Side-chain requirements for a nanobody against a bacterial DUF4258 protein

A binder that covers hydrophobic side chains lying close to charged ones must exclude water from the first without leaving the second short of polar partners. The site on this bacterial DUF4258 domain-containing protein posed that problem, with nonpolar strand residues bordered by acidic and basic groups. Substitutions were made in a 125-residue nanobody, and each candidate was compared with the best design so far, called the template. All structures, and every judgment that binding rose, fell or held, came from computation rather than measurement.

Target sequence: MGEFEFSRHAFKRAVERNISEIEIRAAGAHARIIEDYPDDKYSPSCLLLGFTEQRRPLHLQVSCADSALVKIITLYEPDSNKWIDSSRRR

Starting nanobody sequence: DVQLVESGGGLVQPGGSLRLSCAASGRISSSDPMGWFRQAPGKEREFVVAINANGITRDAVSLEGRFTISRDNAKNTVYLQINSLRPEDTAVYYCASGKTNSLGLLKELSAMDYWGQGTLVTVSS

Here is the predicted structure of the unmutated complex.
């Protein structure tokens, strides 16, 4: 069973954006990769789309490094003015 | 030892849907990364979709979201749901299992340690 690791930055962003740990775990459990960032300066990363139990969409940016743990770098609720179906950029 | 057994292949009409199954046995854990690959006649085997230990999925962008992986941990089985079938989807579909949880490696043939025998999907027209 895979686990998520949260950076201090990701926890701070979750609090600022009113995203609970329960919501993050629910969204991450069935998340789909929607973008790759192989040239991320610190390490390769990916953008995930997942949904809370109440169907709130969340984007989770995570490390794509070869690791047993998936590290959440940052997160937010996607802006519908910038994203189609929460998954493709307008 | 370790076995992956695909089933559900067959002849389907364009626009149709099909669900493939892959039953895992042996030392393959329900939390091991698993994926689906396919090989059309005269072409190289290519990535279709995969799921890692966390339940995070990756699909090939060129397939436009028509292919969905899911897992039933109680049955140690993964499924491939194929929708809006097209003649170019005709291929042998292979189930594969690996140990690496890296999201960057889920799409790589080299990250898979075990392969099934394949199941043929033919989209007639």
């Amino acid at each position: 069973m895979g686990e998520f690791e949260f950076s201090r930055h990701a926890f701070k962003r979750a609090v600022e954006r009113n995203i609970s740990e329960i919501e993050i775990r629910a969204a991450g459990a069935h998340a789909r990769i929607i973008e790759d960032y192989p040239d991320d300066k610190y390490s390769p990363s990916c953008l995930l789309l997942g949904f809370t139990e109440q169907r709130r969409p969340l984007h989770l940016q995570v490390s794509c490094a070869d690791s047993a743990l998936v590290k959440i770098i940052t997160l937010y609720e996607p802006d519908s003015n910038k994203w189609i179906d929460s998954s493709r950029r307008r | 030892d370790v076995q992956l057994v695909e089933s559900g292949g067959g002849l389907v009409q364009p626009g149709g849907s099909l669900r493939l199954s892959c039953a895992a046995s042996g030392r393959i854990s329900s939390s091991d990364p698993m994926g689906w690959f396919r090989q059309a006649p005269g072409k190289e085997r290519e990535f279709v979709v995969a799921i890692n230990a966390n339940g995070i999925t990756r699909d090939a962008v060129s397939l436009e979201g028509r292919f969905t992986i899911s897992r039933d941990n109680a049955k140690n089985t993964v499924y491939l749901q194929i929708n809006s079938l097209r003649p170019e989807d005709t291929a042998v579909y292979y189930c594969a299992s690996g140990k690496t949880n890296s999201l960057g490696l889920l799409k790589e043939l080299s990250a898979m340690d075990y392969w099934g025998q394949g199941t043929l999907v033919t989209v007639s027209s």

Numbering ran sequentially along each chain, without an antibody scheme. In the starting model, the binder's CDR2 loop made backbone hydrogen bonds from Ala53 to target Gly2 and from Thr57 to target Ala31 and Ile33. Binder Ile56 lay against target Phe4, Ile33, Leu48 and Val70, and binder Arg58 paired with target Asp36. From CDR3, Ser102 and Leu103 met the target around Cys64.

The first candidate changed asparagine 54 to glycine and asparagine 101 to aspartate, and was predicted to be severely damaging. Asn54 had hydrogen-bonded to the backbone of target Gly2 and Glu3 and contacted Phe4 and Val70, while Asn101 had grazed target Ser67 and Ala68. No reliable complex emerged. Glycine may have left a gap, and aspartate may have been repelled by target Asp66.

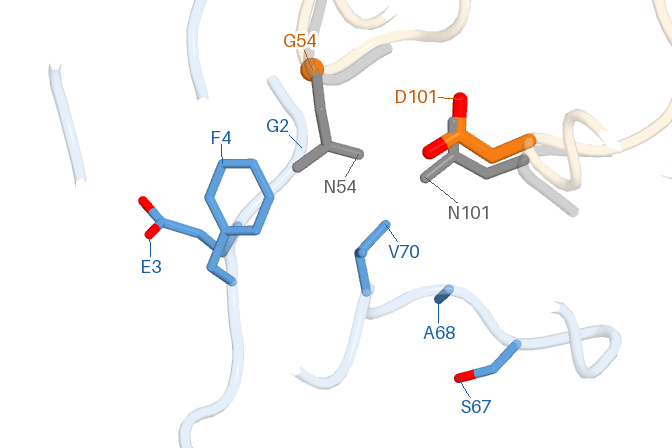
Asparagine 54 to glycine and asparagine 101 to aspartate, overlaid on the earlier pose, with old side chains gray, new ones orange, and target Gly2, Glu3, Phe4, Ser67, Ala68 and Val70 blue. These views use one predicted model apiece and draw its polar contacts as dashes; only those that persist from model to model count as bonds in the text.

Changing asparagine 54 to leucine and glycine 104 to leucine was expected to enhance affinity. Leu54 gave up the hydrogen bonds but stayed against target Gly2 and Val70. Where Gly104 had only brushed target Cys64, Leu104 covered Asp36, Pro44 and Cys64. Elsewhere, binder Asp59 gained a salt bridge to target Arg32 and binder Leu103 reached Cys46, although Ile56 left Val70. Greater burial of nonpolar surface plausibly explained the gain, and this candidate became the template.

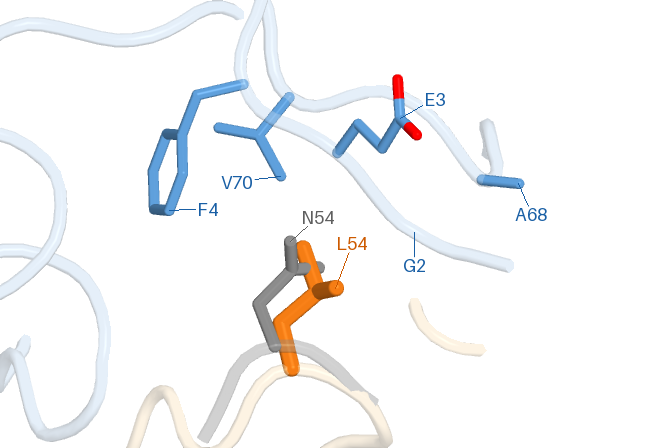
Asparagine 54 to leucine, beside target Gly2, Glu3, Phe4 and Val70.

The next candidate combined glycine 55 to serine, aspartate 59 to asparagine and leucine 104 to alanine, and was expected to reduce affinity sharply. It could not be placed on the target with confidence. Gly55 had skimmed target Ala29 to Ala31, Asp59 had paired with Arg32, and Leu104 had covered the patch around Pro44. Lost charge and lost bulk were both possible causes.

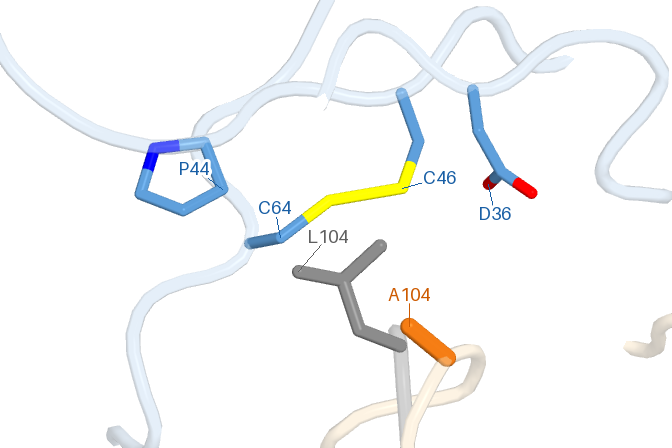
Leucine 104 to alanine, overlaid on the earlier pose near target Asp36, Pro44, Cys46 and Cys64.

Aspartate 59 to methionine with leucine 104 to isoleucine was predicted to be highly damaging. Again the model gave no dependable binding arrangement. Methionine could not preserve the salt bridge to target Arg32, and isoleucine, which branches closer to the backbone, may have fitted poorly against target Pro44 and Cys64.

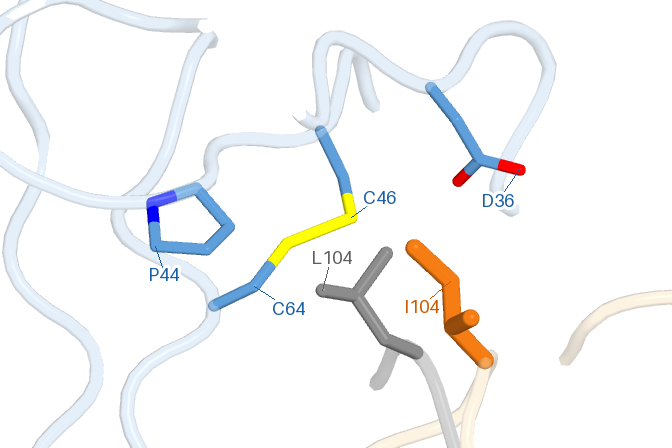
Leucine 104 to isoleucine, overlaid on the earlier pose near target Asp36, Pro44, Cys46 and Cys64.

For arginine 58 to leucine with serine 102 to threonine, a large reduction in affinity was expected. Arg58 had rested on target Ile33 while pairing with Asp36, and Ser102 had touched target Asp66. The new contacts were uncertain, but losing the positive charge opposite Asp36 offered one explanation.

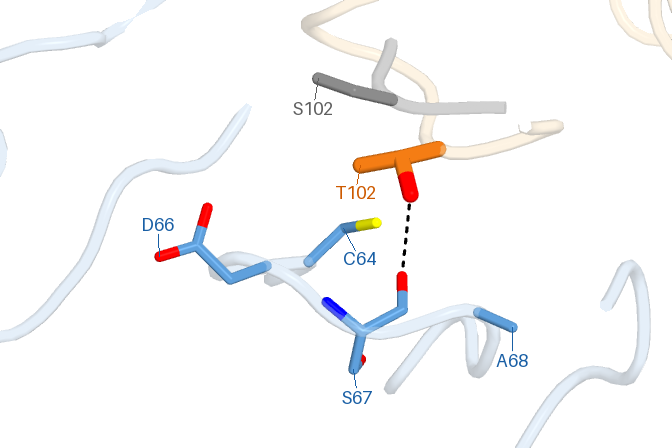
Serine 102 to threonine, beside target Cys64, Asp66, Ser67 and Ala68.

Asparagine 101 to arginine, together with methionine 112 to tyrosine, was predicted to be advantageous. Asn101 had scarcely reached target Asp66, whereas Arg101 formed a salt bridge with it and lay along Ser67 and Ala68. Position 112 had no stable target contact before or after, and binder Leu103 lost its contact with Cys46. Charge pairing seemed the likelier source of the gain, though it was not tested alone. Both substitutions entered the template.

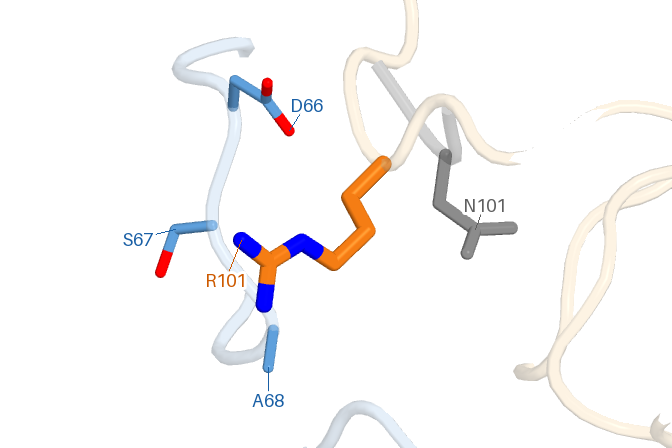
Asparagine 101 to arginine, beside target Asp66, Ser67 and Ala68.

A candidate carrying leucine 54 to phenylalanine, aspartate 59 to asparagine and arginine 101 to lysine was expected to reduce affinity. Phe54 kept target Val70 but exchanged Glu3 for Ala68, and Asn59 only grazed target Arg32. Lys101 touched target Asp66 without the salt bridge or the contacts with Ser67 and Ala68. The lost ion pairs apparently outweighed a new backbone hydrogen bond from binder Ser102 to Asp66 and the return of Leu103 to Cys46.

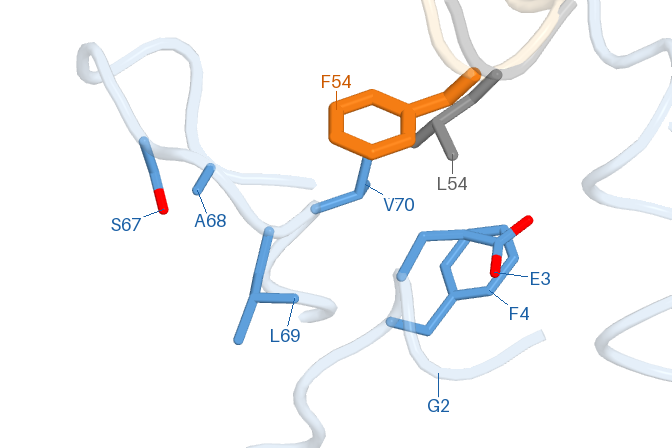
Leucine 54 to phenylalanine, beside target Glu3, Phe4, Ala68 and Val70.

Arginine 58 to tyrosine and leucine 104 to tyrosine were together predicted to be strongly damaging. Tyr58 remained on target Ile33 but offered Asp36 a hydrogen bond in place of a salt bridge. Tyr104 kept target Asp36 and Cys64 and traded Pro44 and Cys46 for Pro38. Binder Lys107 took up the pairing with Asp36, which suggested that the fit of the rings mattered as well as charge.

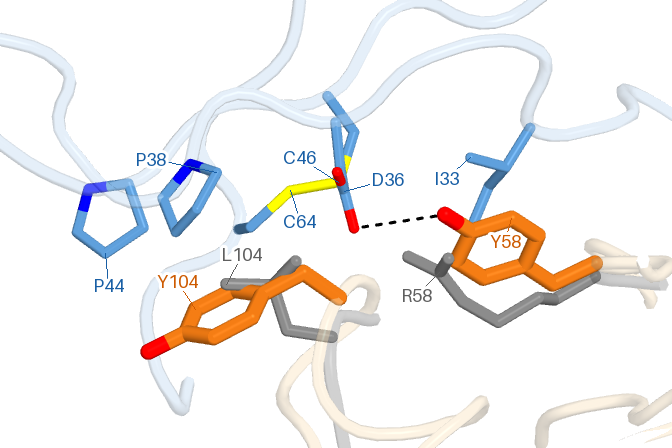
Arginine 58 to tyrosine and leucine 104 to tyrosine, beside target Ile33, Asp36, Pro38, Pro44 and Cys64.

With serine 31 to threonine, leucine 54 to tyrosine and aspartate 59 to leucine, affinity was expected to fall. Neither residue at binder position 31 engaged the target steadily. Tyr54 retained target Glu3 and Val70 and added a hydrogen bond to the Ala68 backbone, but Leu59 lost hold of Arg32. Every candidate that replaced Asp59 had fared worse, implicating its salt bridge, although other substitutions always accompanied the loss.

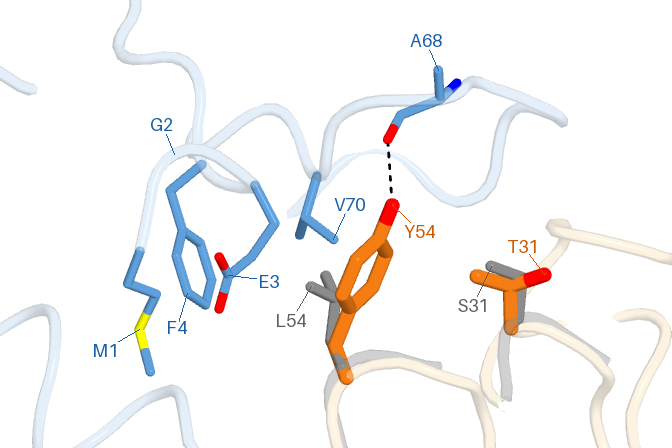
Leucine 54 to tyrosine and serine 31 to threonine, shown with target Glu3, Phe4, Ala68 and Val70.

The pairing of glycine 55 to threonine with serine 102 to glycine was predicted to be damaging. Thr55 turned a glancing approach into contact and a hydrogen bond with target His30. Ser102 had bonded to the backbone of target Cys64 and leaned on Asp66, whereas Gly102 made only a backbone hydrogen bond to Asp66. A looser CDR3 may have cost more than threonine supplied.

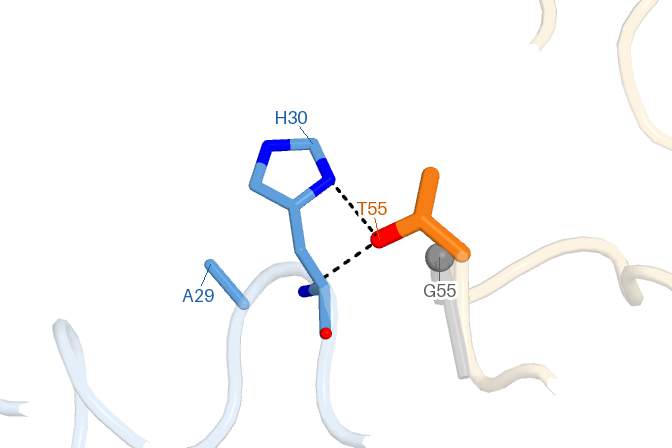
Glycine 55 to threonine, beside target Ala29 and His30.

Changing alanine 53 to leucine and leucine 103 to phenylalanine was expected to reduce affinity greatly. Position 53 had no persistent contact in either design. Leu103 had touched target Ile33, and Phe103 added Cys46, Val62, Cys64 and Val70. Binder Lys107 paired with Asp36, while Leu54 lost Glu3. These mostly richer contacts did not explain the result.

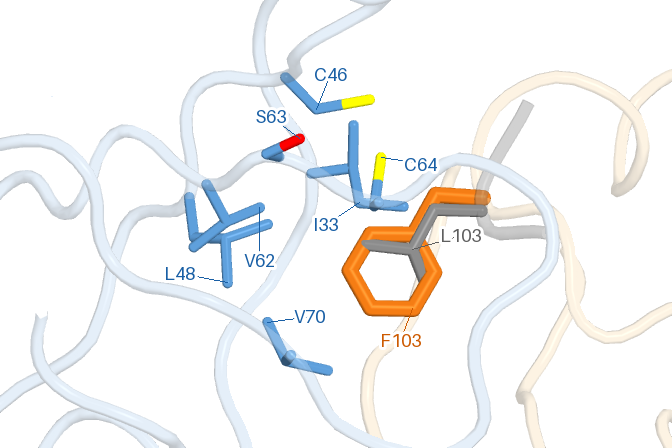
Leucine 103 to phenylalanine, among target Ile33, Cys46, Val62, Cys64 and Val70.

Leucine 54 to isoleucine with leucine 103 to valine was predicted to be very damaging. Ile54 kept target Val70 but shifted from Glu3 to Gly2, Val103 kept Ile33 and added Cys64, and binder Leu104 lost Cys46. Since both positions stayed hydrophobic, side-chain shape was the more probable difficulty.

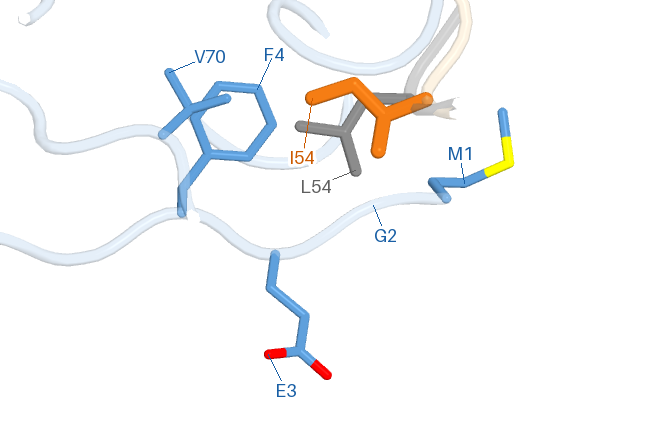
Leucine 54 to isoleucine, beside target Gly2, Glu3, Phe4 and Val70.

When serine 31 to valine accompanied leucine 103 to valine, a steep reduction in affinity was again expected. Binder position 31 still made no steady contact, and Val103 again touched target Ile33 and Cys64. Binder Leu54, Arg101 and Leu104 lost target Glu3, Ala68 and Cys46, respectively. As the substitution common to both candidates, Val103 was the likely cause, perhaps by displacing its neighbours.

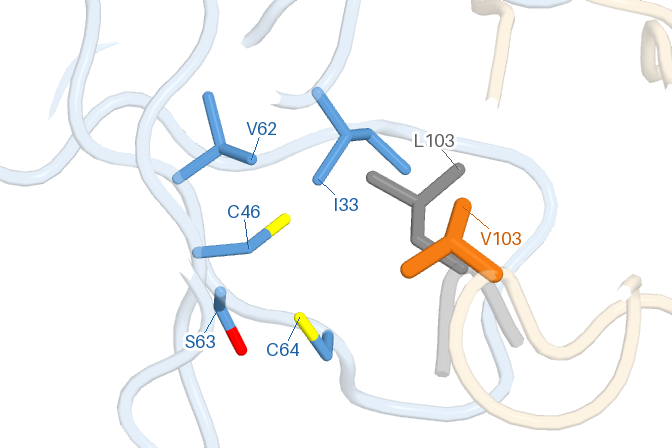
Leucine 103 to valine, among target Ile33, Cys46, Val62 and Cys64.

Glycine 55 to asparagine, serine 102 to asparagine and glutamate 108 to tyrosine were jointly expected to enhance affinity. Asn55 settled against target His30, which glycine had only skimmed. Asn102 preserved serine's hydrogen bond to the Cys64 backbone and its contact with Asp66, while position 108 remained without a steady partner. Binder Leu104 gained target Pro38, and Lys107 formed a salt bridge with Asp36. The broader interface may have helped, but no single substitution could be credited. All three passed into the template.

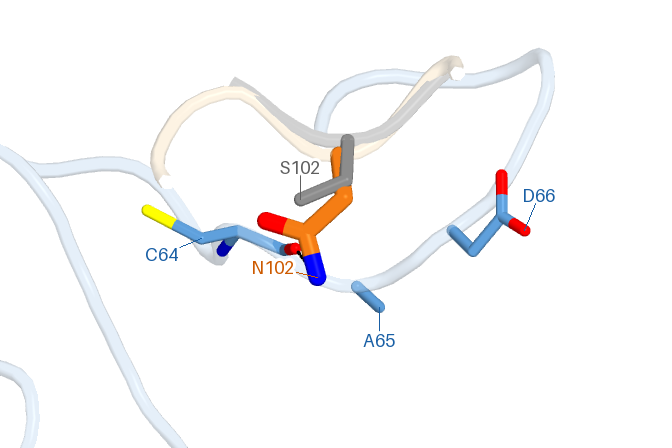
Serine 102 to asparagine, beside target Cys64, Ala65 and Asp66.

Leucine 54 to asparagine, combined with isoleucine 56 to valine, was predicted to be severely damaging. Leu54 had covered target Glu3 and Val70, and Ile56 had covered Ile33 and Leu48. No trustworthy complex was obtained, possibly because both substitutions withdrew nonpolar surface from the target's strands.

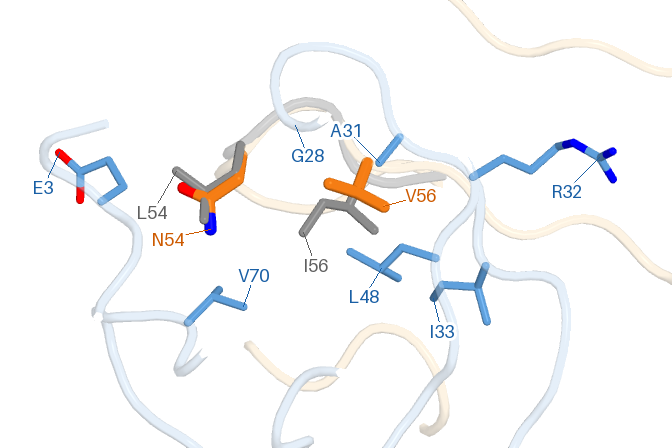
Leucine 54 to asparagine and isoleucine 56 to valine, overlaid on the earlier pose near target Glu3, Ile33, Leu48 and Val70.

A candidate with arginine 101 to histidine, asparagine 102 to glutamine and lysine 107 to valine was expected to reduce affinity drastically. Its placement was unresolved. Largely neutral histidine and nonpolar valine were unlikely to sustain the salt bridges to target Asp66 and Asp36, and the longer glutamine may have missed the Cys64 backbone.

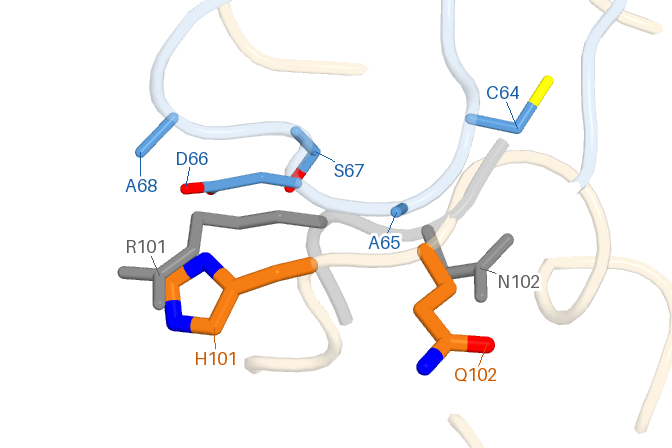
Arginine 101 to histidine and asparagine 102 to glutamine, overlaid on the earlier pose near target Cys64, Asp66, Ser67 and Ala68.

The best design overall differed from the start in carrying Leu54, Asn55, Arg101, Asn102, Leu104, Tyr108 and Tyr112. Its interface was modelled with confidence, and it was predicted to bind far better than the starting nanobody.

Final sequence: DVQLVESGGGLVQPGGSLRLSCAASGRISSSDPMGWFRQAPGKEREFVVAINALNITRDAVSLEGRFTISRDNAKNTVYLQINSLRPEDTAVYYCASGKTRNLLLLKYLSAYDYWGQGTLVTVSS

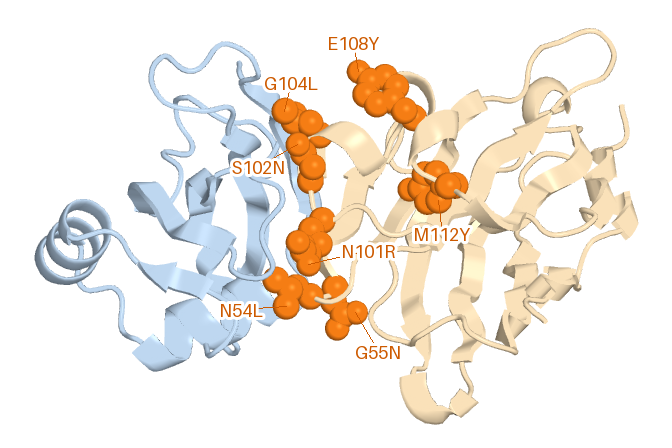
The final complex, with the target pale blue, the binder pale orange, and side chains that differ from the start as orange spheres.

The predictions favored an aliphatic centre held beside the backbone hydrogen bonds from binder Thr57 to target Ala31 and Ile33. It comprised binder Leu54 on target Val70, Ile56 on Ile33 and Leu48, Leu103 on Ile33, and Leu104 across Pro38, Cys46 and Cys64. Around it they favored complementary charges, with binder Arg58 and Lys107 facing target Asp36, Asp59 facing Arg32, and Arg101 facing Asp66. Compact polar side chains completed the site, with binder Asn55 at target His30 and Asn102 at the Cys64 backbone.

The predictions disfavored candidates that removed those charges, shortened the central side chains, or replaced the leucines with aromatic or β-branched residues, even when contacts were added. Because substitutions always came in groups, each positional preference remained an inference.